Q: The target is a DUF309 domain-containing protein from Cyanophyceae.

Its sequence: MPPEFWQGVEQFNTGQFYACHDTLEALWIEALEPEKTLYQGILQVAVALYHLGNSNLRGATILLGEGCNRLRRYPSVFAGIDIDEFLDQSIALLKVLQYSQPESIVNLKLGEDAAFPIPRIVLVD

The starting nanobody, numbered sequentially along the chain: QLQLVESGGGLVQAGGSMRLSCAASRNVAMFTVGWHRQAPGKQRELVAKIFDTETKYADSVKGRFTISRDNTKNTVYLQMNSLKVEDTAVYYCAAADIHEGRAYWGQGTQVTVSS

A: All structures and binding effects here are computed rather than measured, and may be mistaken.

Q: Is the predicted effect of H99S on affinity positive, negative, or null?

A: About null, so the starting design remains the template, the best so far, on which each mutant is built. In the binder's CDR3, His99 rests against target Leu63 and Glu66 and hydrogen-bonds to Glu66 and, through backbone, to Arg70. Serine gives up the packing but keeps those hydrogen bonds, which suggests that the histidine ring itself adds little.

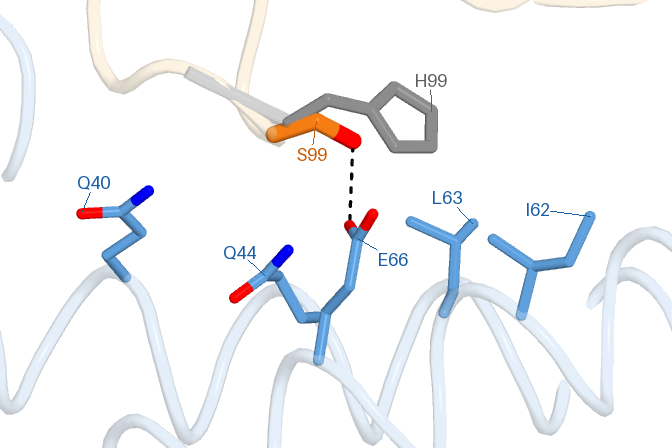
H99S near target Leu63 and Glu66, with the old side chain gray, the new one orange and target residues blue. In every panel, a dashed line is a polar contact in that particular model; only those that persist from model to model count as bonds in the text.

Q: Is the H99R mutant expected to bind more tightly than the template?

A: Yes, more tightly in the prediction, and it becomes the template. Arg99 keeps the contact with target Leu63 and the backbone hydrogen bond to Arg70, and now forms a salt bridge with Glu66. Arginine plausibly suits this spot because its long stem can lie on the leucine while its positive tip meets the acid. The gain comes despite a lost salt bridge between binder Arg44 and target Glu30.

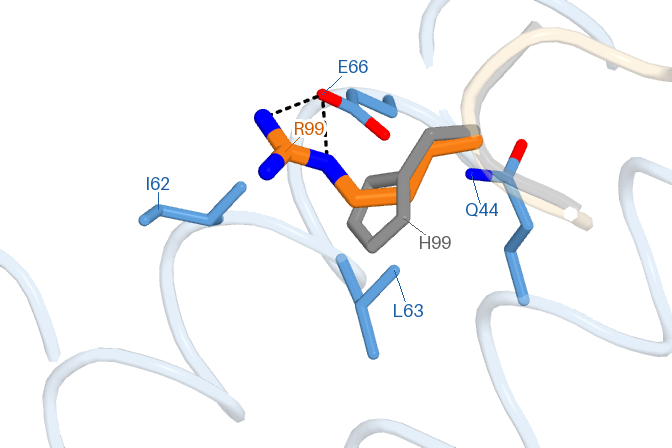
H99R with target Gln44, Ile62, Leu63 and Glu66.

Q: What happens to binding in the A103Y mutant?

A: It is predicted to go up, and A103Y joins H99R in the template. Ala103 in CDR3 only grazes target Trp28, whereas tyrosine reaches target Ile29 and lies against it. Covering that hydrophobic side chain with a broad ring probably explains the improvement. Binder Met30 also picks up contact with target Leu63.

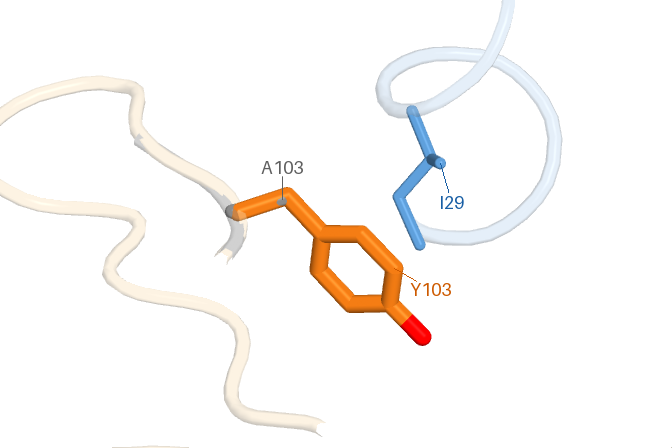
A103Y beside target Ile29.

Q: What's the predicted effect of F51L+R99F on binding?

A: Negative, and strongly so. The template stays. Phe51 in CDR2 nestles among target Tyr18, His21, Val47 and Tyr50, and leucine no longer reaches Tyr50. Binder Phe99 lies against target Ile62 and Leu63 but has no charge to pair with Glu66. Either loss could matter, and this mutant cannot separate them.

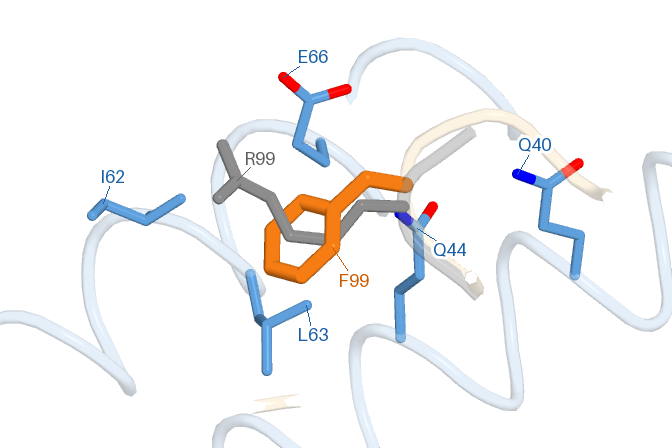
R99F with target Ile62, Leu63 and Glu66.

Q: Can you tell me how binding shifts, if at all, with D52Y?

A: It shifts downward in the prediction, so the mutation is dropped. Asp52 in CDR2 touches target Tyr50 and hydrogen-bonds to it. Tyrosine spreads over target Tyr50 and His51 and bonds to His51 instead. The wider contact apparently does not make up for losing a short, acidic partner for Tyr50.

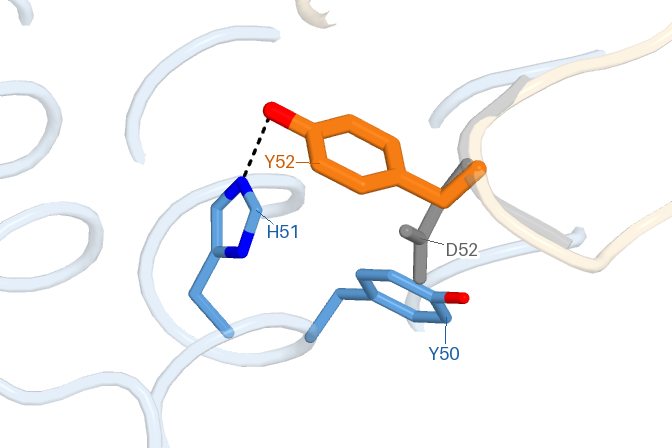
D52Y beside target Tyr50 and His51.

Q: After T53G+R99T, how well does this binder bind?

A: Far less well than before, by prediction, and neither mutation is kept. Thr53 in CDR2 only brushes target Tyr50, and glycine makes no lasting contact. Binder Thr99 loses arginine's hold on target Leu63, Glu66 and Arg70, salt bridge included. That is the more visible loss, although glycine could also loosen CDR2.

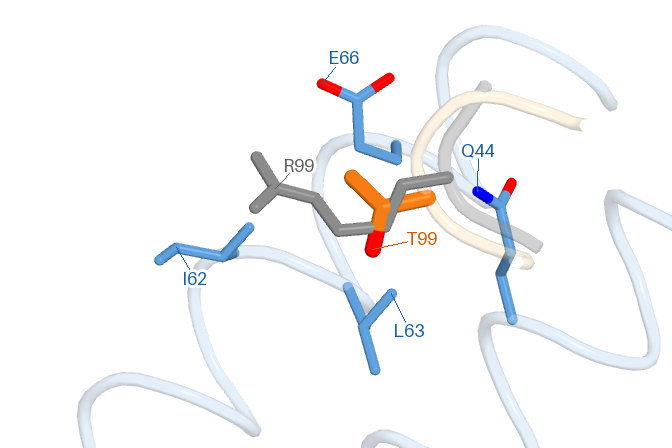
R99T with target Gln44, Ile62, Leu63 and Glu66.

Q: Is the computed effect of A96I on affinity positive, negative, or null?

A: Negative, so the template keeps alanine. Ala96 in CDR3 sits against target Glu25. Isoleucine retains that contact and adds target Trp28 and Ile29, so the contacts alone do not explain the decline. A bulky, branched side chain may fit poorly so close to the helix.

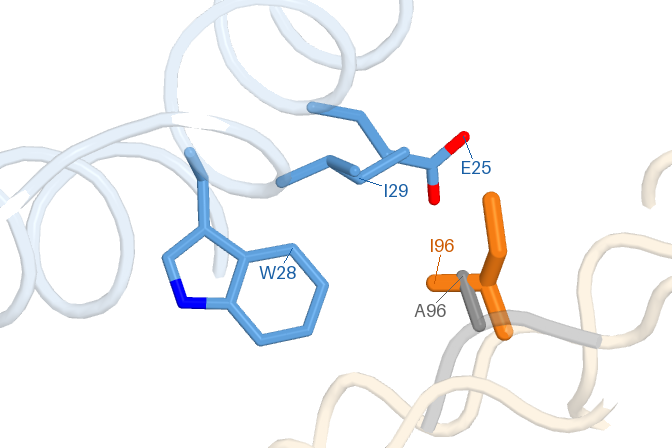
A96I with target Glu25, Trp28 and Ile29.

Q: Does the M30Q mutant bind more tightly than the template?

A: No, it is predicted to bind about as tightly, and the template is unchanged. Met30 in CDR1 leans on target Leu63, while the more polar glutamine merely skims target His51. Binder Arg99 also loses its packing against target Glu66, though not the salt bridge. The methionine contact seems dispensable.

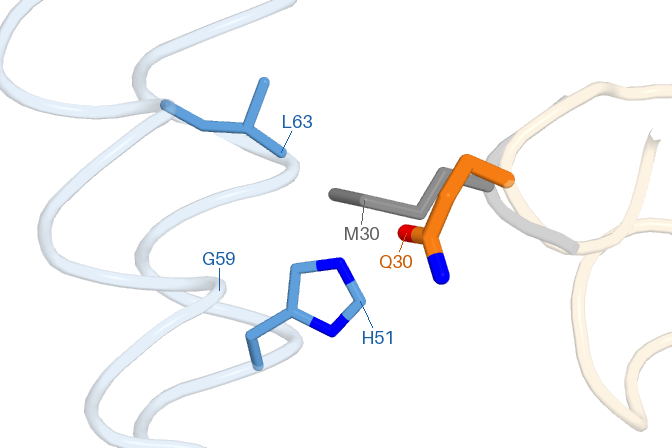
M30Q with target His51, Gly59 and Leu63.

Q: What happens to binding in the M30Y+R99T mutant?

A: It is expected to fall steeply, so the pair is set aside. Binder Tyr30 finds no stable contact to replace methionine's with target Leu63. Binder Thr99 makes backbone hydrogen bonds to target Gln40 and Arg70 but lacks the Leu63 packing and Glu66 salt bridge. Both mutants carrying R99T fare badly, which points toward the loss of arginine, though neither isolates it.

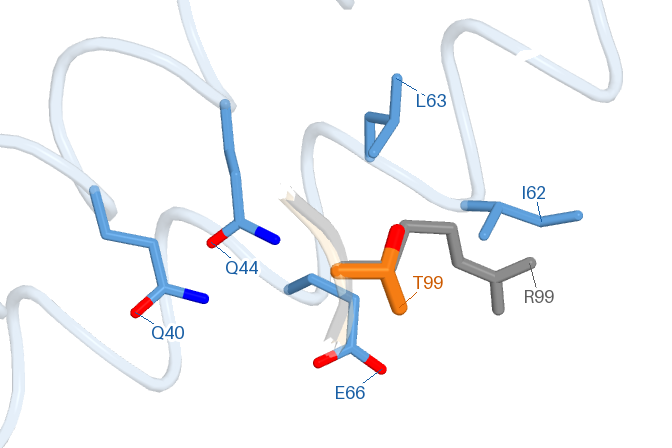
R99T with target Gln40, Leu63 and Glu66.

Q: What's the modelled effect of G101S on binding?

A: Negative, by a wide margin, and glycine stays. Gly101 in CDR3 lies just within reach of target Trp28 and Gln40. Serine adds a hydrogen bond to Gln40, while binder Met30 moves from target Leu63 to His51. These contacts do not account for so large a drop. The loop may need a backbone shape or a close approach that only glycine allows.

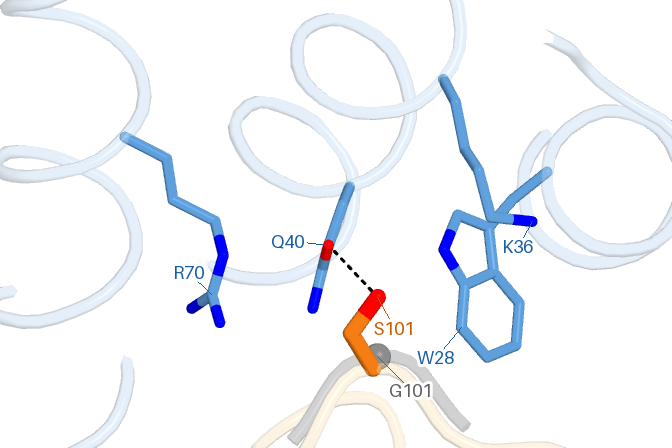
G101S with target Trp28, Lys36, Gln40 and Arg70.

Q: How does binding shift, if at all, with F51H+D52S?

A: Predicted binding shifts far downward, leaving the template as it is. Binder Phe51 and Asp52 normally work side by side, one in the largely aromatic patch around target Tyr18, the other hydrogen-bonded to target Tyr50. The mutant cannot be placed reliably on the target, so its contacts are unknown. The more polar ring, the missing acid or both may be responsible.

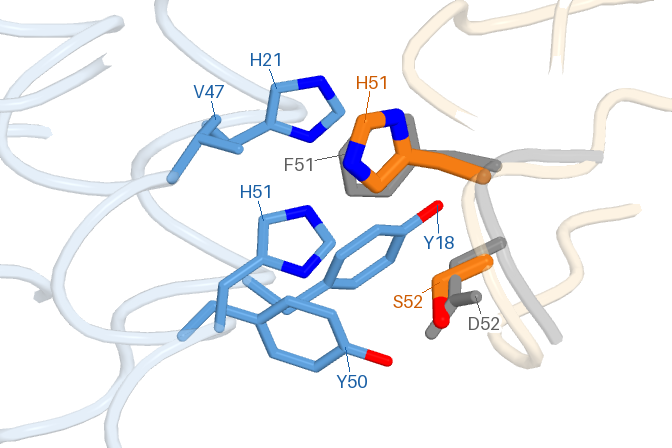
F51H+D52S with target Tyr18, His21, Val47, Tyr50 and His51.

Q: After E54Y+R102E, how well does the nanobody bind?

A: Better than before, according to the prediction, and both mutations enter the template. In CDR2, Tyr54 lies against target Tyr18 and Tyr50, as glutamate does. In CDR3, position 102 has only a glancing contact with target Trp28, whichever charge it carries. An aromatic ring may suit the target's tyrosines better than an acid, but the charge reversal could also contribute, so the credit belongs to the pair.

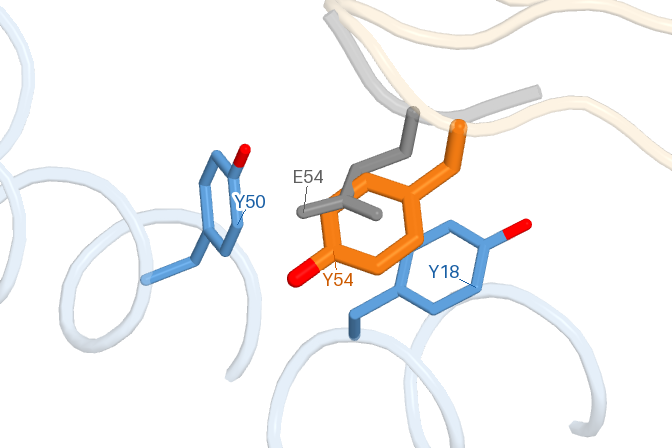
E54Y beside target Tyr18 and Tyr50.

Q: Is the effect of F51V on affinity positive, negative, or null?

A: Strongly negative in the prediction, so phenylalanine stays. In the template, Phe51 contacts target Tyr18, His21 and Tyr50, and with valine no dependable binding arrangement emerges. Because this mutation comes alone, it shows that the position matters in its own right. Valine is probably too short to fill the space the ring occupies.

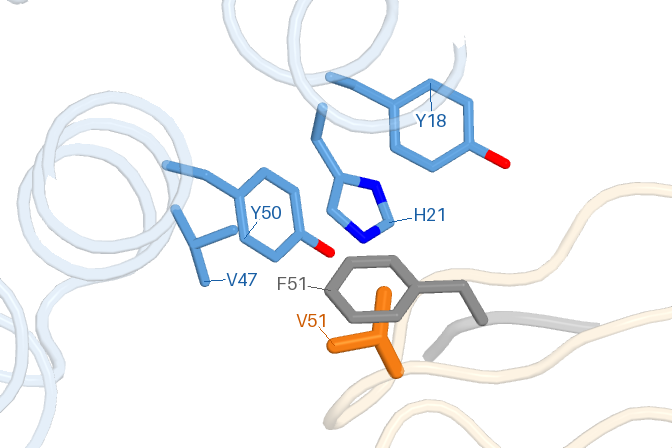
F51V with target Tyr18, His21, Val47 and Tyr50.

Q: Does the D52F mutant bind more tightly than the template?

A: No, it is computed to bind much less tightly and is not kept. Phenylalanine's side chain cannot make the hydrogen bond that binder Asp52 forms with target Tyr50, and it needs more room. That explanation rests on chemistry, since the mutant's position on the target is too uncertain to read contacts from.

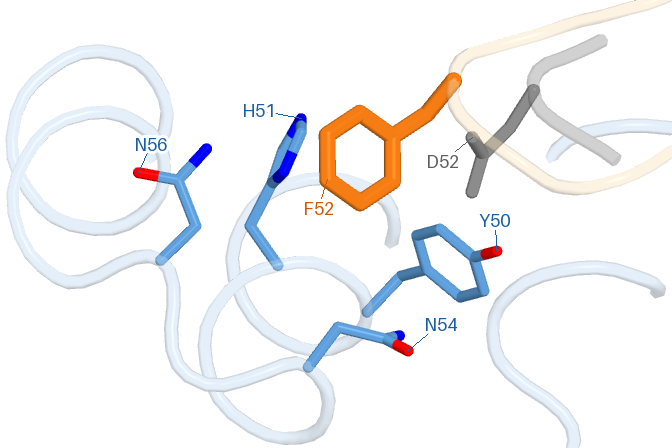
D52F with target Tyr50, His51, Asn54 and Asn56.

Q: What happens to binding with D52V+A96T?

A: It is predicted to drop sharply, and the template stands. Valine removes the binder's acidic partner for target Tyr50, and threonine puts a branched side chain where alanine meets target Glu25. The modelled complex is unreliable, so there are no new contacts to show which change costs more.

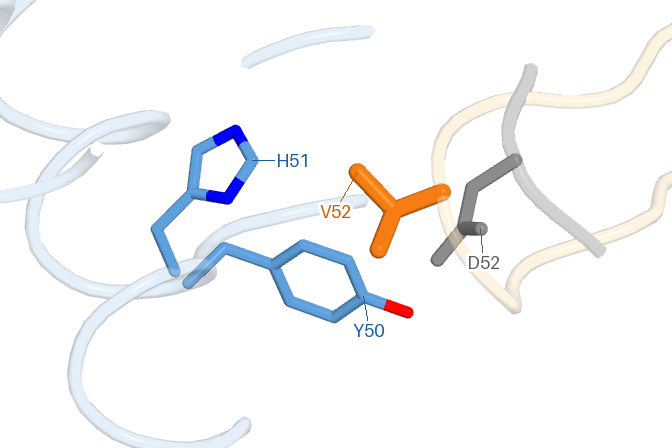
D52V beside target Tyr50 and His51.

Q: What's the expected effect of A96N on binding?

A: Negative, heavily so, and alanine remains. Binder Asn96 hydrogen-bonds to target Glu25 and extends the packing from Glu25 to Trp28 and Ile29. As with isoleucine, added contacts accompany a poorer result. Since a hydrophobic and a polar replacement both lose ground, size is the likelier problem.

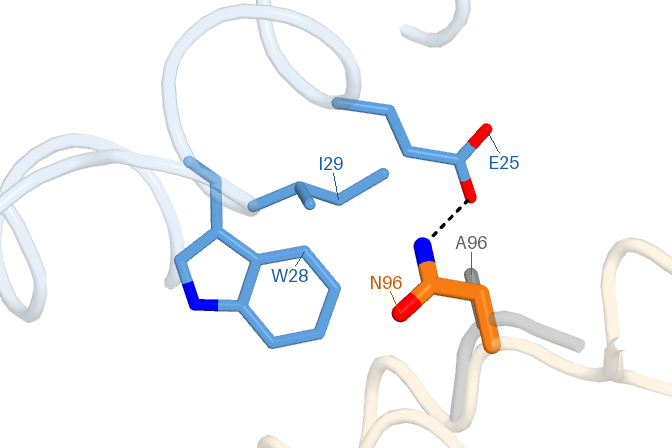
A96N with target Glu25, Trp28 and Ile29.

Q: Could you tell me how binding shifts, if at all, with K49M+D52L?

A: It shifts a long way downward in the prediction, and neither mutation carries forward. In the template's CDR2, Lys49 forms a salt bridge with target Asp22, and Asp52 bonds to target Tyr50. Hydrophobic side chains can supply neither interaction. The mutant has no trustworthy placement, and the separate cost of K49M is unknown.

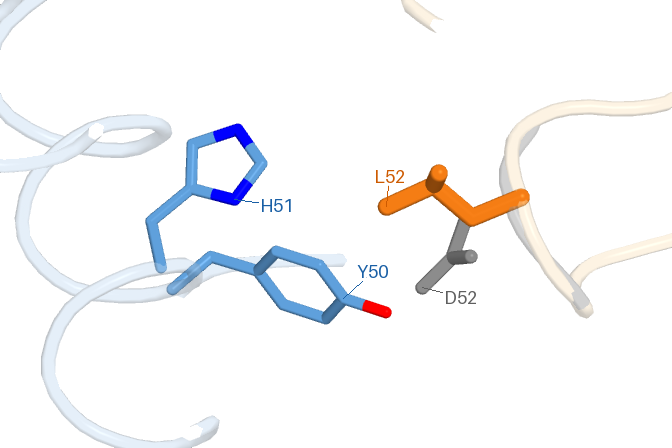
D52L near target Tyr50 and His51, with the mutant laid onto the earlier design's pose.

Q: After D52W, how well does this binder bind?

A: Much less well than before, as modelled, so aspartate stays. Binder Trp52 stretches across target Tyr50, His51 and Asn56 but loses aspartate's hydrogen bond to Tyr50. Binder Thr53 now bonds to that tyrosine, without rescuing the result. As with D52Y, a larger contact surface seems a poor substitute for the small acid.

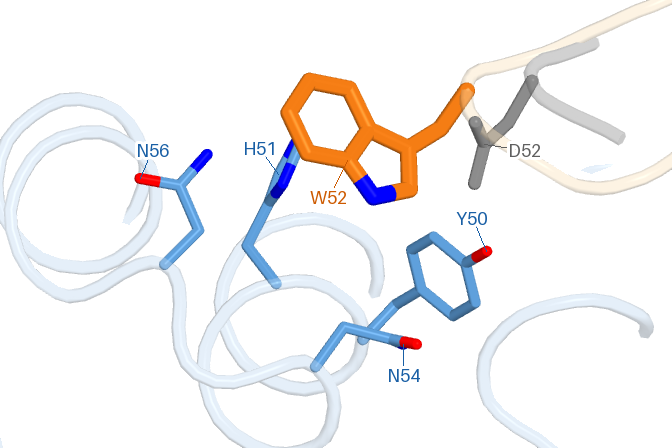
D52W with target Tyr50, His51, Asn54 and Asn56.

Q: Is the predicted effect of K56N on affinity positive, negative, or null?

A: Essentially null, and the template keeps lysine. Lys56 in CDR2 forms a salt bridge with target Asp22, whereas asparagine has no persistent contact. Binder Lys49 still pairs with the same aspartate, which may be why the loss is tolerated.

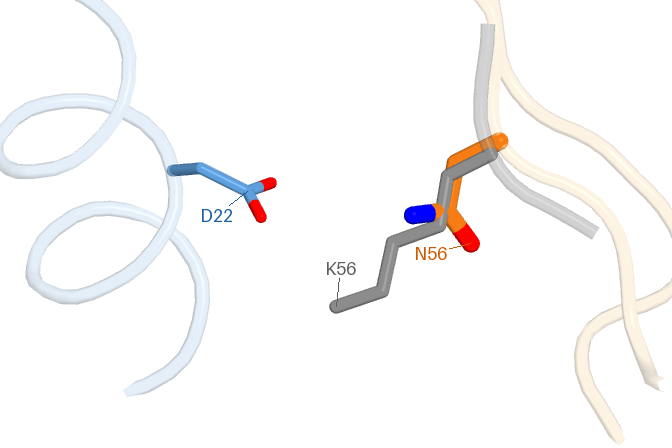
K56N beside target Asp22.

Q: Which design ranks highest overall?

A: The one carrying E54Y+H99R+R102E+A103Y, which is predicted to bind far better than the starting nanobody.

Its sequence: QLQLVESGGGLVQAGGSMRLSCAASRNVAMFTVGWHRQAPGKQRELVAKIFDTYTKYADSVKGRFTISRDNTKNTVYLQMNSLKVEDTAVYYCAAADIREGEYYWGQGTQVTVSS

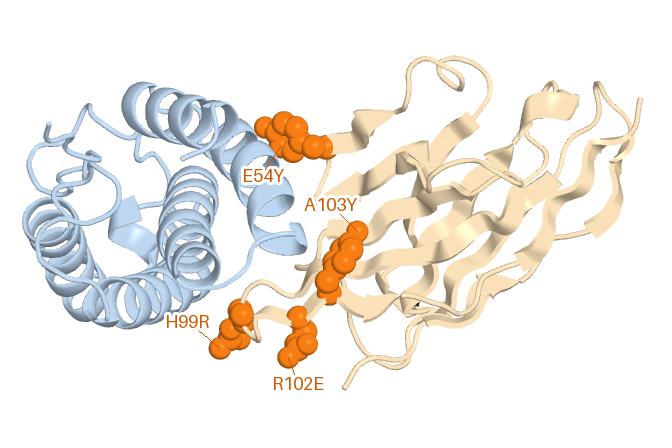
The whole final complex, with the target pale blue, the binder pale orange and side chains that differ from the start as orange spheres.

Q: What does this target want from a binder?

A: The predictions favor CDR2 and CDR3 carrying the interface against the target's helices. In CDR3, they favor arginine at 99, lying on target Leu63 and pairing with Glu66, and tyrosine at 103, covering target Ile29. In CDR2, they favor phenylalanine at 51 against target Tyr18, His21 and Tyr50, and aspartate at 52, hydrogen-bonded to Tyr50. Tyrosine at 54 and glutamate at 102 are supported only as a pair.

Binder Ile98 rests on target Leu43 and Val47, binder Thr32 hydrogen-bonds to target His21 and Glu25, and binder Lys49 pairs with target Asp22, but no mutant isolates their worth. Binder positions 30 and 56 look more forgiving, accepting glutamine and asparagine respectively.

The predictions argue against shrinking the binder's Phe51, putting aromatic or other hydrophobic residues at 52, enlarging Ala96 or Gly101, and giving up Arg99. At 52, 96 and 101, they favor the small existing residue even when a larger one touches more of the target.